# Pairing a minibinder with a leucine-rich repeat protein

The starting design is a 65-residue minibinder that lays its first strand alongside a strand of the target, a leucine-rich repeat domain-containing protein from Bacteroidota. All structures and binding outcomes here come from computation, not measurement.

Target sequence: MAKISKRTKWRFEKLANSMEAYYHQLDLRSWDEFDDEAFEFIMQKVKGVNMLDLNELDISNASIALLPRLEYVKELRIKGCRMIDNRAIPFIREIRQLEFLHAKGTGITIEGLLQIGPSDKFKEILFSAEEGIDISEKMSALIKAMPFCKFVINGTVY

Starting design: MKRKRKRKKKYAILVPASMLTEEIEKLLKKFRKGDKEALKKLAEISKKLGAPIVTEFDDDDYYDF

Modelled complex:
């Protein structure tokens, strides 16, 4: 594990020390100045999470890269994490037991999601797409690759 | 006169698997649907148990300049 800065220790040492291995819910959304270092520190003892809410945090693809080590993450919410983009997709693909991905307001695109490849595990994926662009062919391919997944794009169900 | 900041409390909700009950799960579902009273009830349970299920923090603290 990388050495944790004094500021991160000062802010989060009590919480990190009290963390358990398994969570039904870890809702950390909108925590001010919560970055990749803080996330790594908080998560070091954690082995599995049903619902992980990281909405609006100052985290990047580096935080997503930590998640495949967990025994499970069933629902991942990263809405508004602007530093997360398609470079996270290889890690998202390897997150064990992931069924729900809420990625609106990130740089994750339909092209990135296509790189996940065929999968039966996803039940719902929410993301943003640029309006006015015809995505029908790519959406057909995505639905074919993930036939059990409900896709919600810019608030529209597919 | 001291300037008052707009106060909006933020919460971290950390529910260990070992502490999940039907009551807590029901409150979590209500909170996800927008029932803000569910969060208050979760905080009461957290306080009663002496466990940090709900951790409050303020991002709108007073500042002297």
């Amino acid at each position: 594990m990388a050495k944790i800065s004094k500021r991160t220790k000062w802010r989060f040492e009590k919480l990190a020390n009290s963390m358990e291995a398994y969570y039904h819910q870890l809702d950390l959304r909108s925590w001010d100045e919560f970055d990749d270092e803080a996330f790594e520190f908080i998560m070091q003892k954690v082995k599995g999470v049903n619902m992980l809410d990281l909405n609006e945090l100052d985290i990047s693809n580096a935080s997503i890269a930590l998640l495949p080590r967990l025994e499970y993450v069933k629902e991942l919410r990263i809405k508004g994490c602007r530093m997360i983009d398609n470079r996270a997709i290889p890690f998202i693909r390897e997150i064990r037991q992931l069924e729900f991905l809420h990625a609106k307001g990130t740089g994750i695109t339909i092209e990135g999601l296509l790189q996940i490849g065929p999968s039966d595990k996803f039940k719902e994926i929410l993301f943003s797409a640029e309006e006015g662009i015809d995505i029908s062919e790519k959406m057909s391919a995505l639905i074919k690759a993930m036939p059990f997944c409900k896709f919600v794009i810019n608030g529209t169900v597919y | 006169m001291k300037r008052k900041r707009k106060r909006k409390k933020k919460y971290a909700i950390l529910v260990p698997a070992s502490m999940l009950t039907e009551e807590i799960e029901k409150l979590l579902k209500k909170f996800r649907k927008g029932d803000k009273e569910a969060l208050k009830k979760l905080a009461e349970i957290s306080k009663k148990l002496g466990a940090p299920i709900v951790t409050e923090f303020d991002d709108d603290d007073y500042y002297d300049f």

The backbones of binder I13, V15 and A17 hydrogen-bond to target D27, Q25, H24 and Y22. Binder L14 and P16 rest against target Y23, while R32, on the binder's first helix, forms a salt bridge with target E75. Each round alters the parent, meaning the best design so far.

## The binder's first strand

The opening round changes Y to H at position 11, which grazes target D27, and I to R at 13, whose backbone pairs with D27. What would you expect this to do to binding? Probably weaken it greatly, the prediction says. R13 keeps the backbone bond, but H11 finds no steady partner and the binder shifts. Losing isoleucine, which favors strands, may unsettle the pairing.

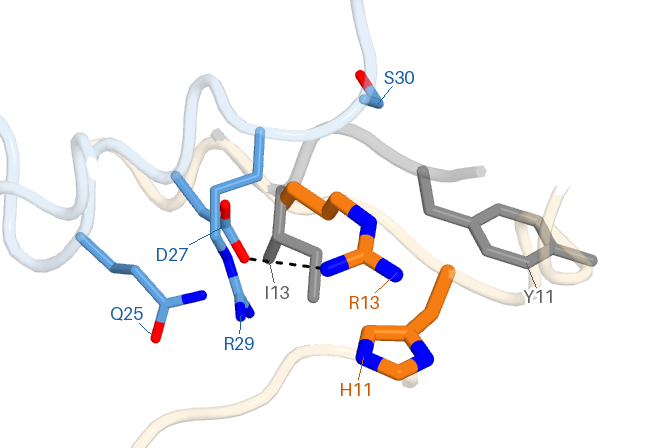
I to R at 13 and Y to H at 11 near target D27 and R29, with old side chains gray, new ones orange and target residues blue. The close-ups each come from a single predicted structure, whose polar contacts are dashed; a bond that most other predictions lack is treated as absent in the text.

Next come L to T at position 14, which packs against target M19, Y23 and L26; L to V at 20, which touches target H24; and F to Y at 65, which has no steady contact. Which direction does predicted binding move? Upward, and this becomes the parent. T14 gives up M19 but keeps Y23 and L26 and hydrogen-bonds to the D27 backbone. V20 still touches H24, and binder Y11 gains a backbone bond to target R29. Threonine plausibly suits a strand edge with both greasy and polar partners, though the three changes share the credit.

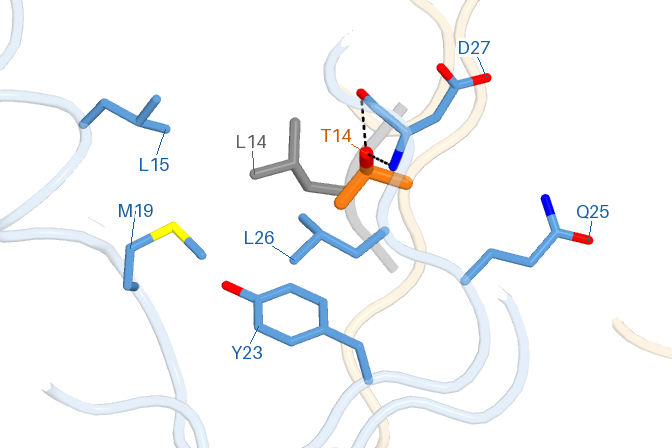
L to T at 14 beside target M19, Y23, L26 and D27.

Now take Y to Q at position 11, V to W at 15 and P to I at 16. The old residues bond to target R29, pair with H24 and Q25, and pack on E20 and Y23, respectively. Is this a gain-of-binding variant? No, predicted binding falls sharply, and no reliable placement emerges. Bulky tryptophan may crowd the paired strands, or the lost proline may have shaped the strand's end.

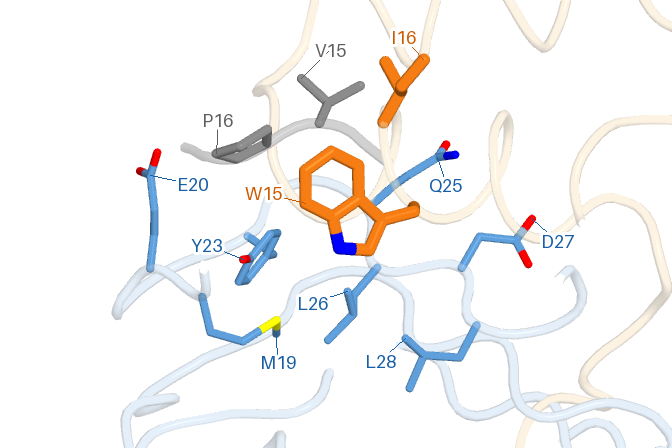
V to W at 15 and P to I at 16, overlaid on the parent's pose near target Y23 and Q25.

Another round changes A to E at position 12, against target D27; E to P at 25, against target H24; and F to Y at 57, against target R29 and S30. Should this combination be avoided? Yes, modelled binding drops steeply, leaving no trustworthy arrangement. Glutamate could repel D27, and proline could disrupt the binder's helix.

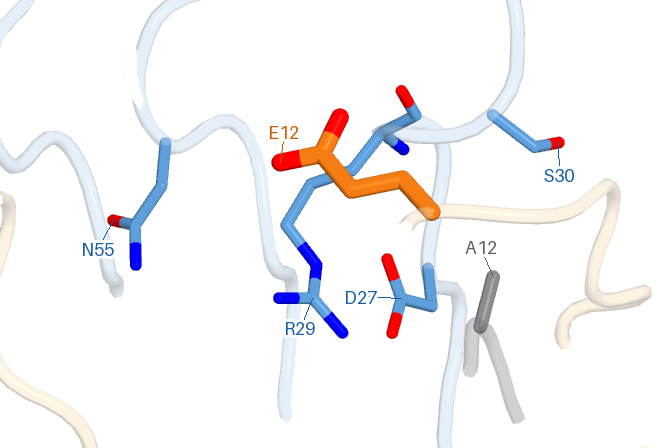
A to E at 12, overlaid on the parent's pose near target D27 and R29.

## Around the paired strands

Consider S to K at position 18, which hydrogen-bonds to target E20, with T to K at 55, which brushes target S30. What should happen to binding, if anything? Probably nothing, by the prediction, so the parent stays. K18 forms a salt bridge with E20 and K55 packs on S30, but these contacts bring no evident net benefit.

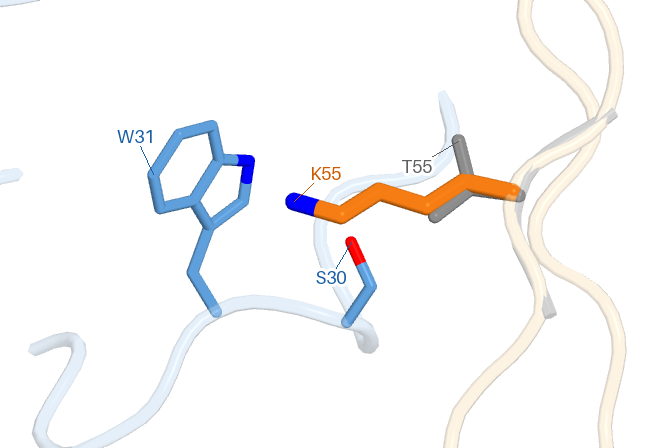
T to K at 55 beside target S30 and W31.

The next variant has A to Y at position 12, V to Q at 15 and F to R at 57, whose old side chains lie against target D27, H24 and R29–S30, respectively. Which way does computed binding go? Far downward. Y12 spreads across D27, R29 and S30, Q15 hydrogen-bonds to Q25, and R57 forms a salt bridge with target D32. However, binder Y11 and I13 lose their backbone bonds, suggesting that the new side-chain contacts cost strand pairing.

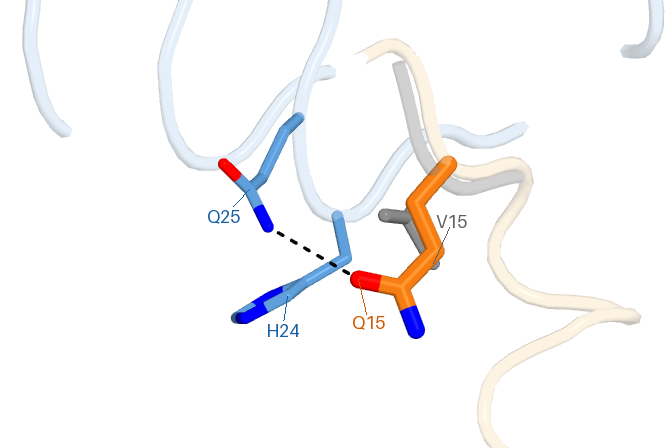
V to Q at 15 beside target H24 and Q25.

Try Y to F at position 11, which bonds to target R29; E to I at 25, which packs on H24; and L to R at 28, which skims H24 and Q25. Does this count as a gain of binding? No, a large loss is predicted. F11 and I25 preserve the old contacts, and R28 adds hydrogen bonds to H24 and Q25. The contacts do not explain the loss.

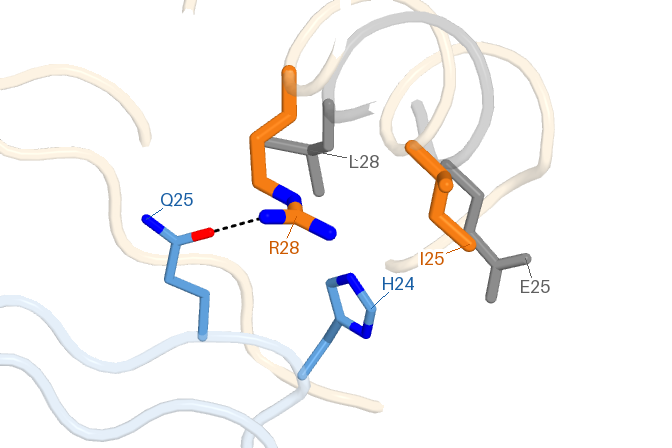
L to R at 28 and E to I at 25 beside target H24 and Q25.

S to K at position 18, replacing the hydrogen-bond partner of target E20, now comes with A to M at 43, which has no steady target contact. Should the pair be avoided? No, it boosts predicted binding and becomes the parent. K18 again bridges to E20, and binder V15 and A17 add packing on target Q25 and Y23. Since K18 was neutral alongside K55, either K55 offset a benefit or M43 helps indirectly, perhaps by steadying the binder's fold.

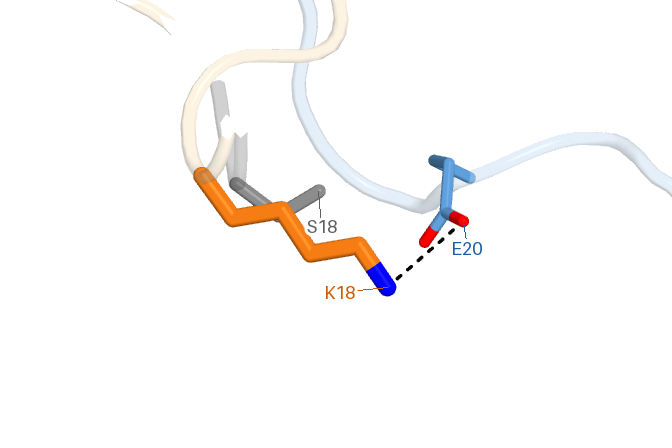
S to K at 18 beside target E20.

What would you expect from A to I at position 12, which rests on target D27, and P to L at 16, which rests on E20 and Y23? Probably much weaker binding, according to the model. L16 keeps those partners, but I12 moves to target L15, L28 and W31 as the binder shifts, and the backbone bonds of binder Y11 and I13 disappear. The parent's alignment may leave little room at 12.

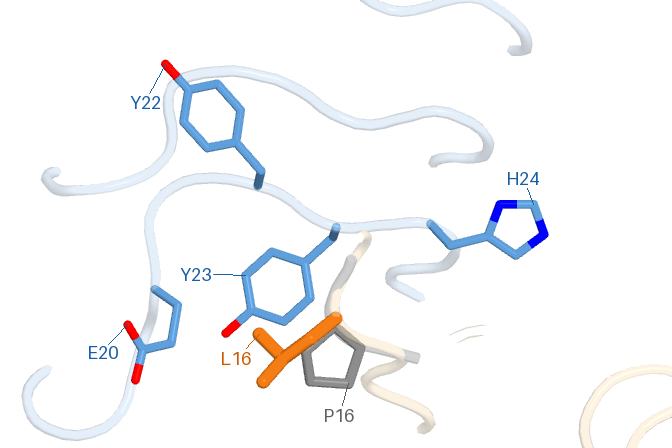
P to L at 16 beside target E20 and Y23.

## The binder's outer positions and the salt bridge to target E75

This round changes K to R at position 4, E to K at 22 and Y to D at 62, none in steady contact with the target. Where does predicted binding move? Nowhere; it stays about flat. The replacements also make no lasting contact, which probably explains the tolerance.

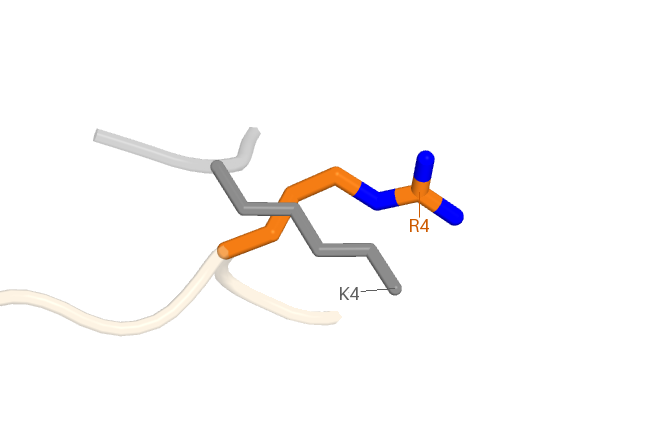
K to R at 4, with the parent overlaid on the new pose and no target residue nearby.

K to R at position 4, away from the interface, returns with I to V at 13, whose backbone bonds to target Q25 and D27, and E to D at 25, which touches H24. Is this a gain-of-binding variant? No, it loses binding in the prediction. V13 keeps the backbone bonds and D25 hydrogen-bonds to H24, but binder V15 stops packing on Q25. Either shortened side chain might loosen the fit.

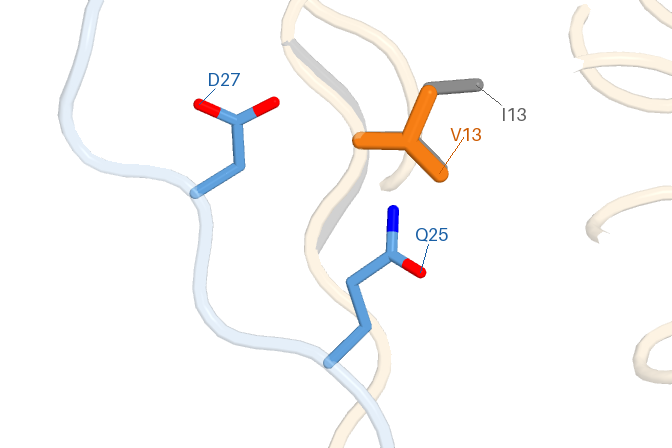
I to V at 13 beside target Q25 and D27.

Next are T to I at position 14, which packs on target Y23 and L26 and bonds to D27; R to Y at 32, which bridges to target E75; and T to V at 55, which touches S30. Should these be avoided? Together, yes: computed binding drops a long way. I14 adds packing on target L15 but lacks the hydrogen-bonding hydroxyl, Y32 trades E75 for Q25, D27 and M51, and V55 loses contact. The binder shifts, perhaps because those polar contacts held it in place.

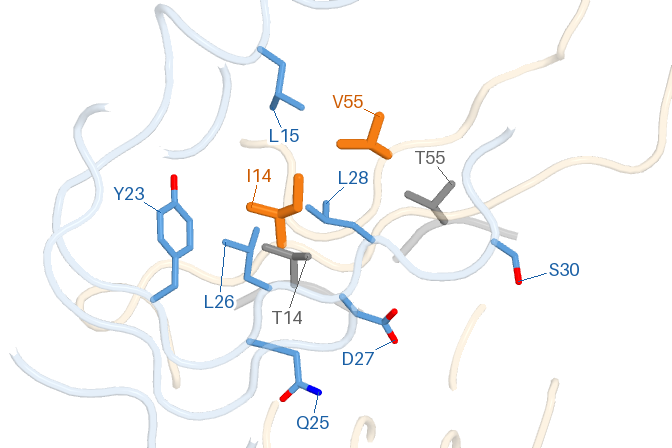
T to I at 14 and T to V at 55 near target Y23, L26, D27 and S30.

Now come P to E at position 16, against target E20 and Y23; A to V at 17, paired with target Y22; and L to K at 28, just reaching H24 and Q25. What effect on binding would you expect? A severe weakening is predicted, with no dependable binding position. Glutamate near E20 could be repelled, although any of the three might contribute.

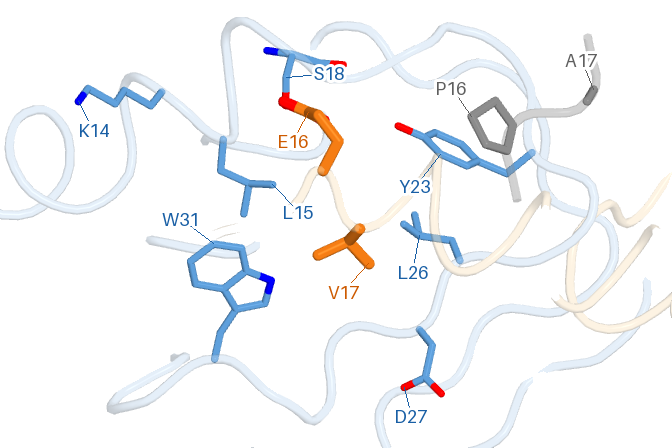
A to V at 17 and P to E at 16, overlaid on the parent's pose near target Y23 and L26.

A to V at position 17, which lies on target Y22 and Y23, is then combined with K to R at 10, which grazes R29, and R to I at 32, the partner of E75. Which direction does modelled binding take? Steeply downward. V17 keeps its contacts, but R10 sits near the like-charged R29, I32 loses the salt bridge, and binder V15 and E25 no longer pack on H24. Poorer charge matching and looser packing may both matter.

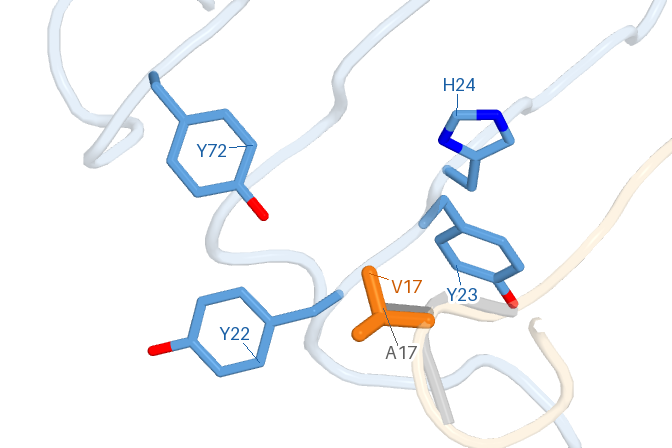
A to V at 17 beside target Y22, Y23 and H24.

## The binder's tail and the contacts with target H24

Take K to S at position 2 and R to K at 7, neither steadily touching the target. Do they gain binding? No, the predicted effect is neutral. Both replacements stay off the interface, so this tail seems to contribute little.

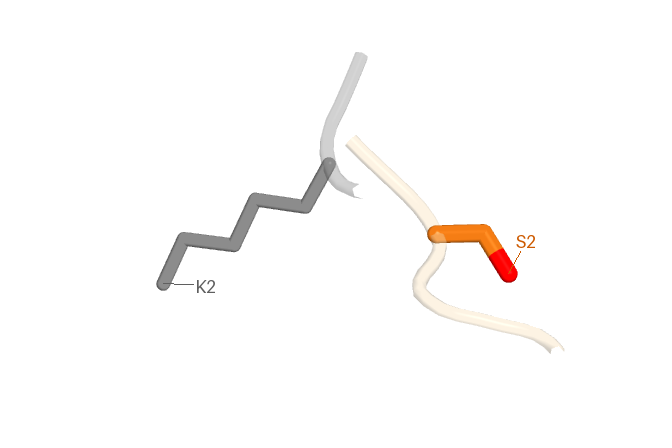
K to S at 2, with the parent overlaid on the new pose and no target residue nearby.

Another variant carries V to A at position 20 and E to A at 25, both packed on target H24, plus L to F at 28, which lightly meets H24 and Q25. Should it be avoided? Yes, predicted binding falls heavily. A20 still touches H24, A25 hardly does, and F28 packs on target Q25 and M51. Thinner cover over H24 or extra bulk at 28 could be responsible.

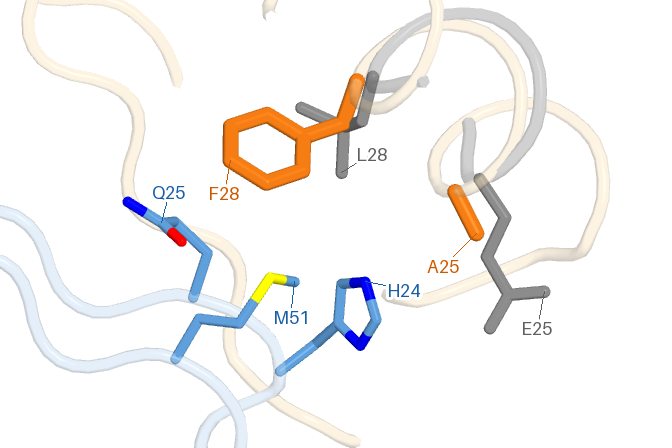
L to F at 28 and E to A at 25 near target H24, Q25 and M51.

What do you expect from just I to V at position 13, bonded to target Q25 and D27, and E to D at 25, resting on H24? Probably weaker binding, the computation says. V13 retains its bonds and D25 hydrogen-bonds to H24, but binder V15 loses its packing on H24 and Q25. The earlier loss with this pair therefore does not need R4.

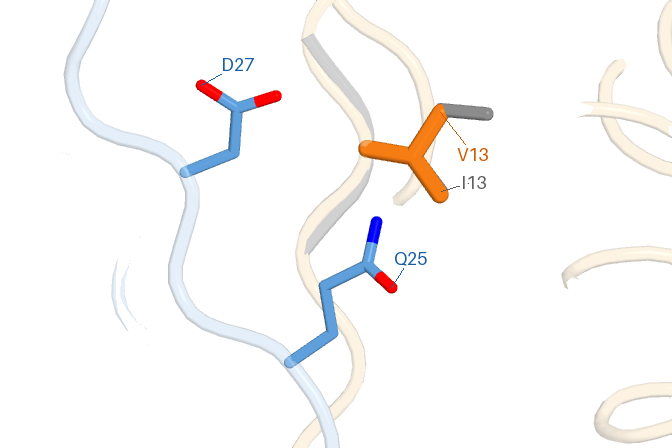
I to V at 13, with target Q25 and D27 alongside.

Then come V to N at position 20, which packs on target H24, and two changes outside the interface, R to K at 3 and A to V at 51. Which way does predicted binding move? Downward. N20 still touches H24, K3 and V51 make no steady contact, and binder V15 loses its packing on Q25. A polar amide may suit the histidine ring less well than valine does.

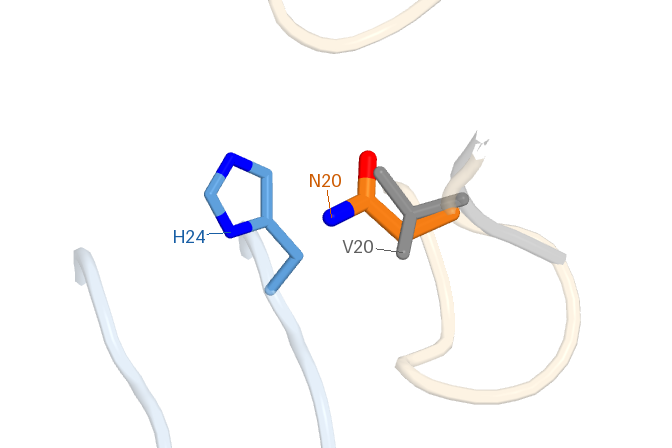
V to N at 20 beside target H24.

Consider R to K at position 7, off the interface, with E to D at 25, which lies against target H24. Is this a gain-of-binding variant? No, predicted binding is about unchanged. K7 stays clear of the target, and D25 again hydrogen-bonds to H24. Aspartate thus seems tolerated, pointing to V13 as the likely cause of the losses when the two were paired.

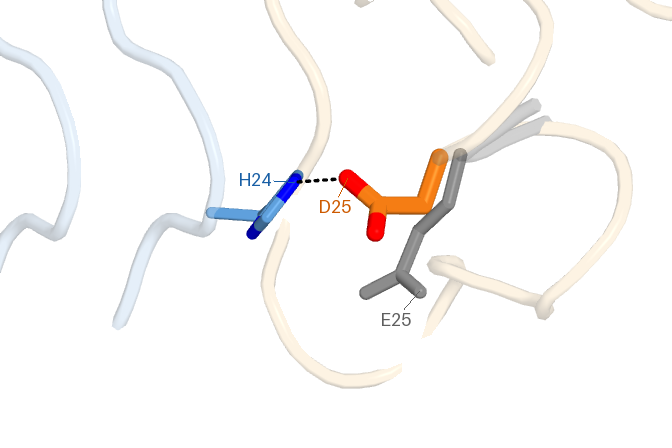
E to D at 25 beside target H24.

## What this target wants

The best design carries L to T at position 14, S to K at 18, L to V at 20, A to M at 43 and F to Y at 65. It is predicted to bind far better than the start, with a confidently modelled interface.

Final design: MKRKRKRKKKYAITVPAKMVTEEIEKLLKKFRKGDKEALKKLMEISKKLGAPIVTEFDDDDYYDY

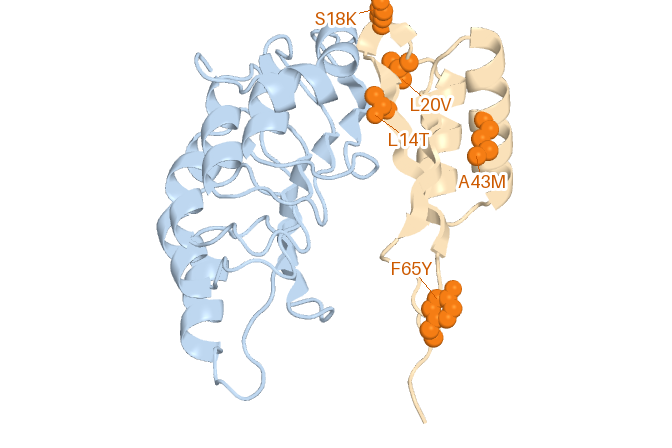
The final complex, with the target pale blue, the binder pale orange and side chains that differ from the start as orange spheres.

The predictions favor a binder whose residues 11–17 keep their backbone bonds along target Y22–R29. That stretch does best with small alanines at 12 and 17, isoleucine at 13, valine at 15 and proline at 16. Threonine at 14 offers both packing on target Y23 and L26 and a hydrogen bond to the D27 backbone.

Around the strand, the favored design has positive side chains at 18 and 32 facing target E20 and E75. Nonpolar valine at 20 and an acidic residue at 25 meet target H24, while T55 and F57 rest on target S30. The binder's N-terminal tail appears tolerant of substitution.

The predictions argue against enlarging position 12, shortening I13, or replacing Y11, V15, P16, L28 or R32, though these changes were only tried in combinations. Above all, they disfavor new side-chain contacts that come at the expense of the paired backbones.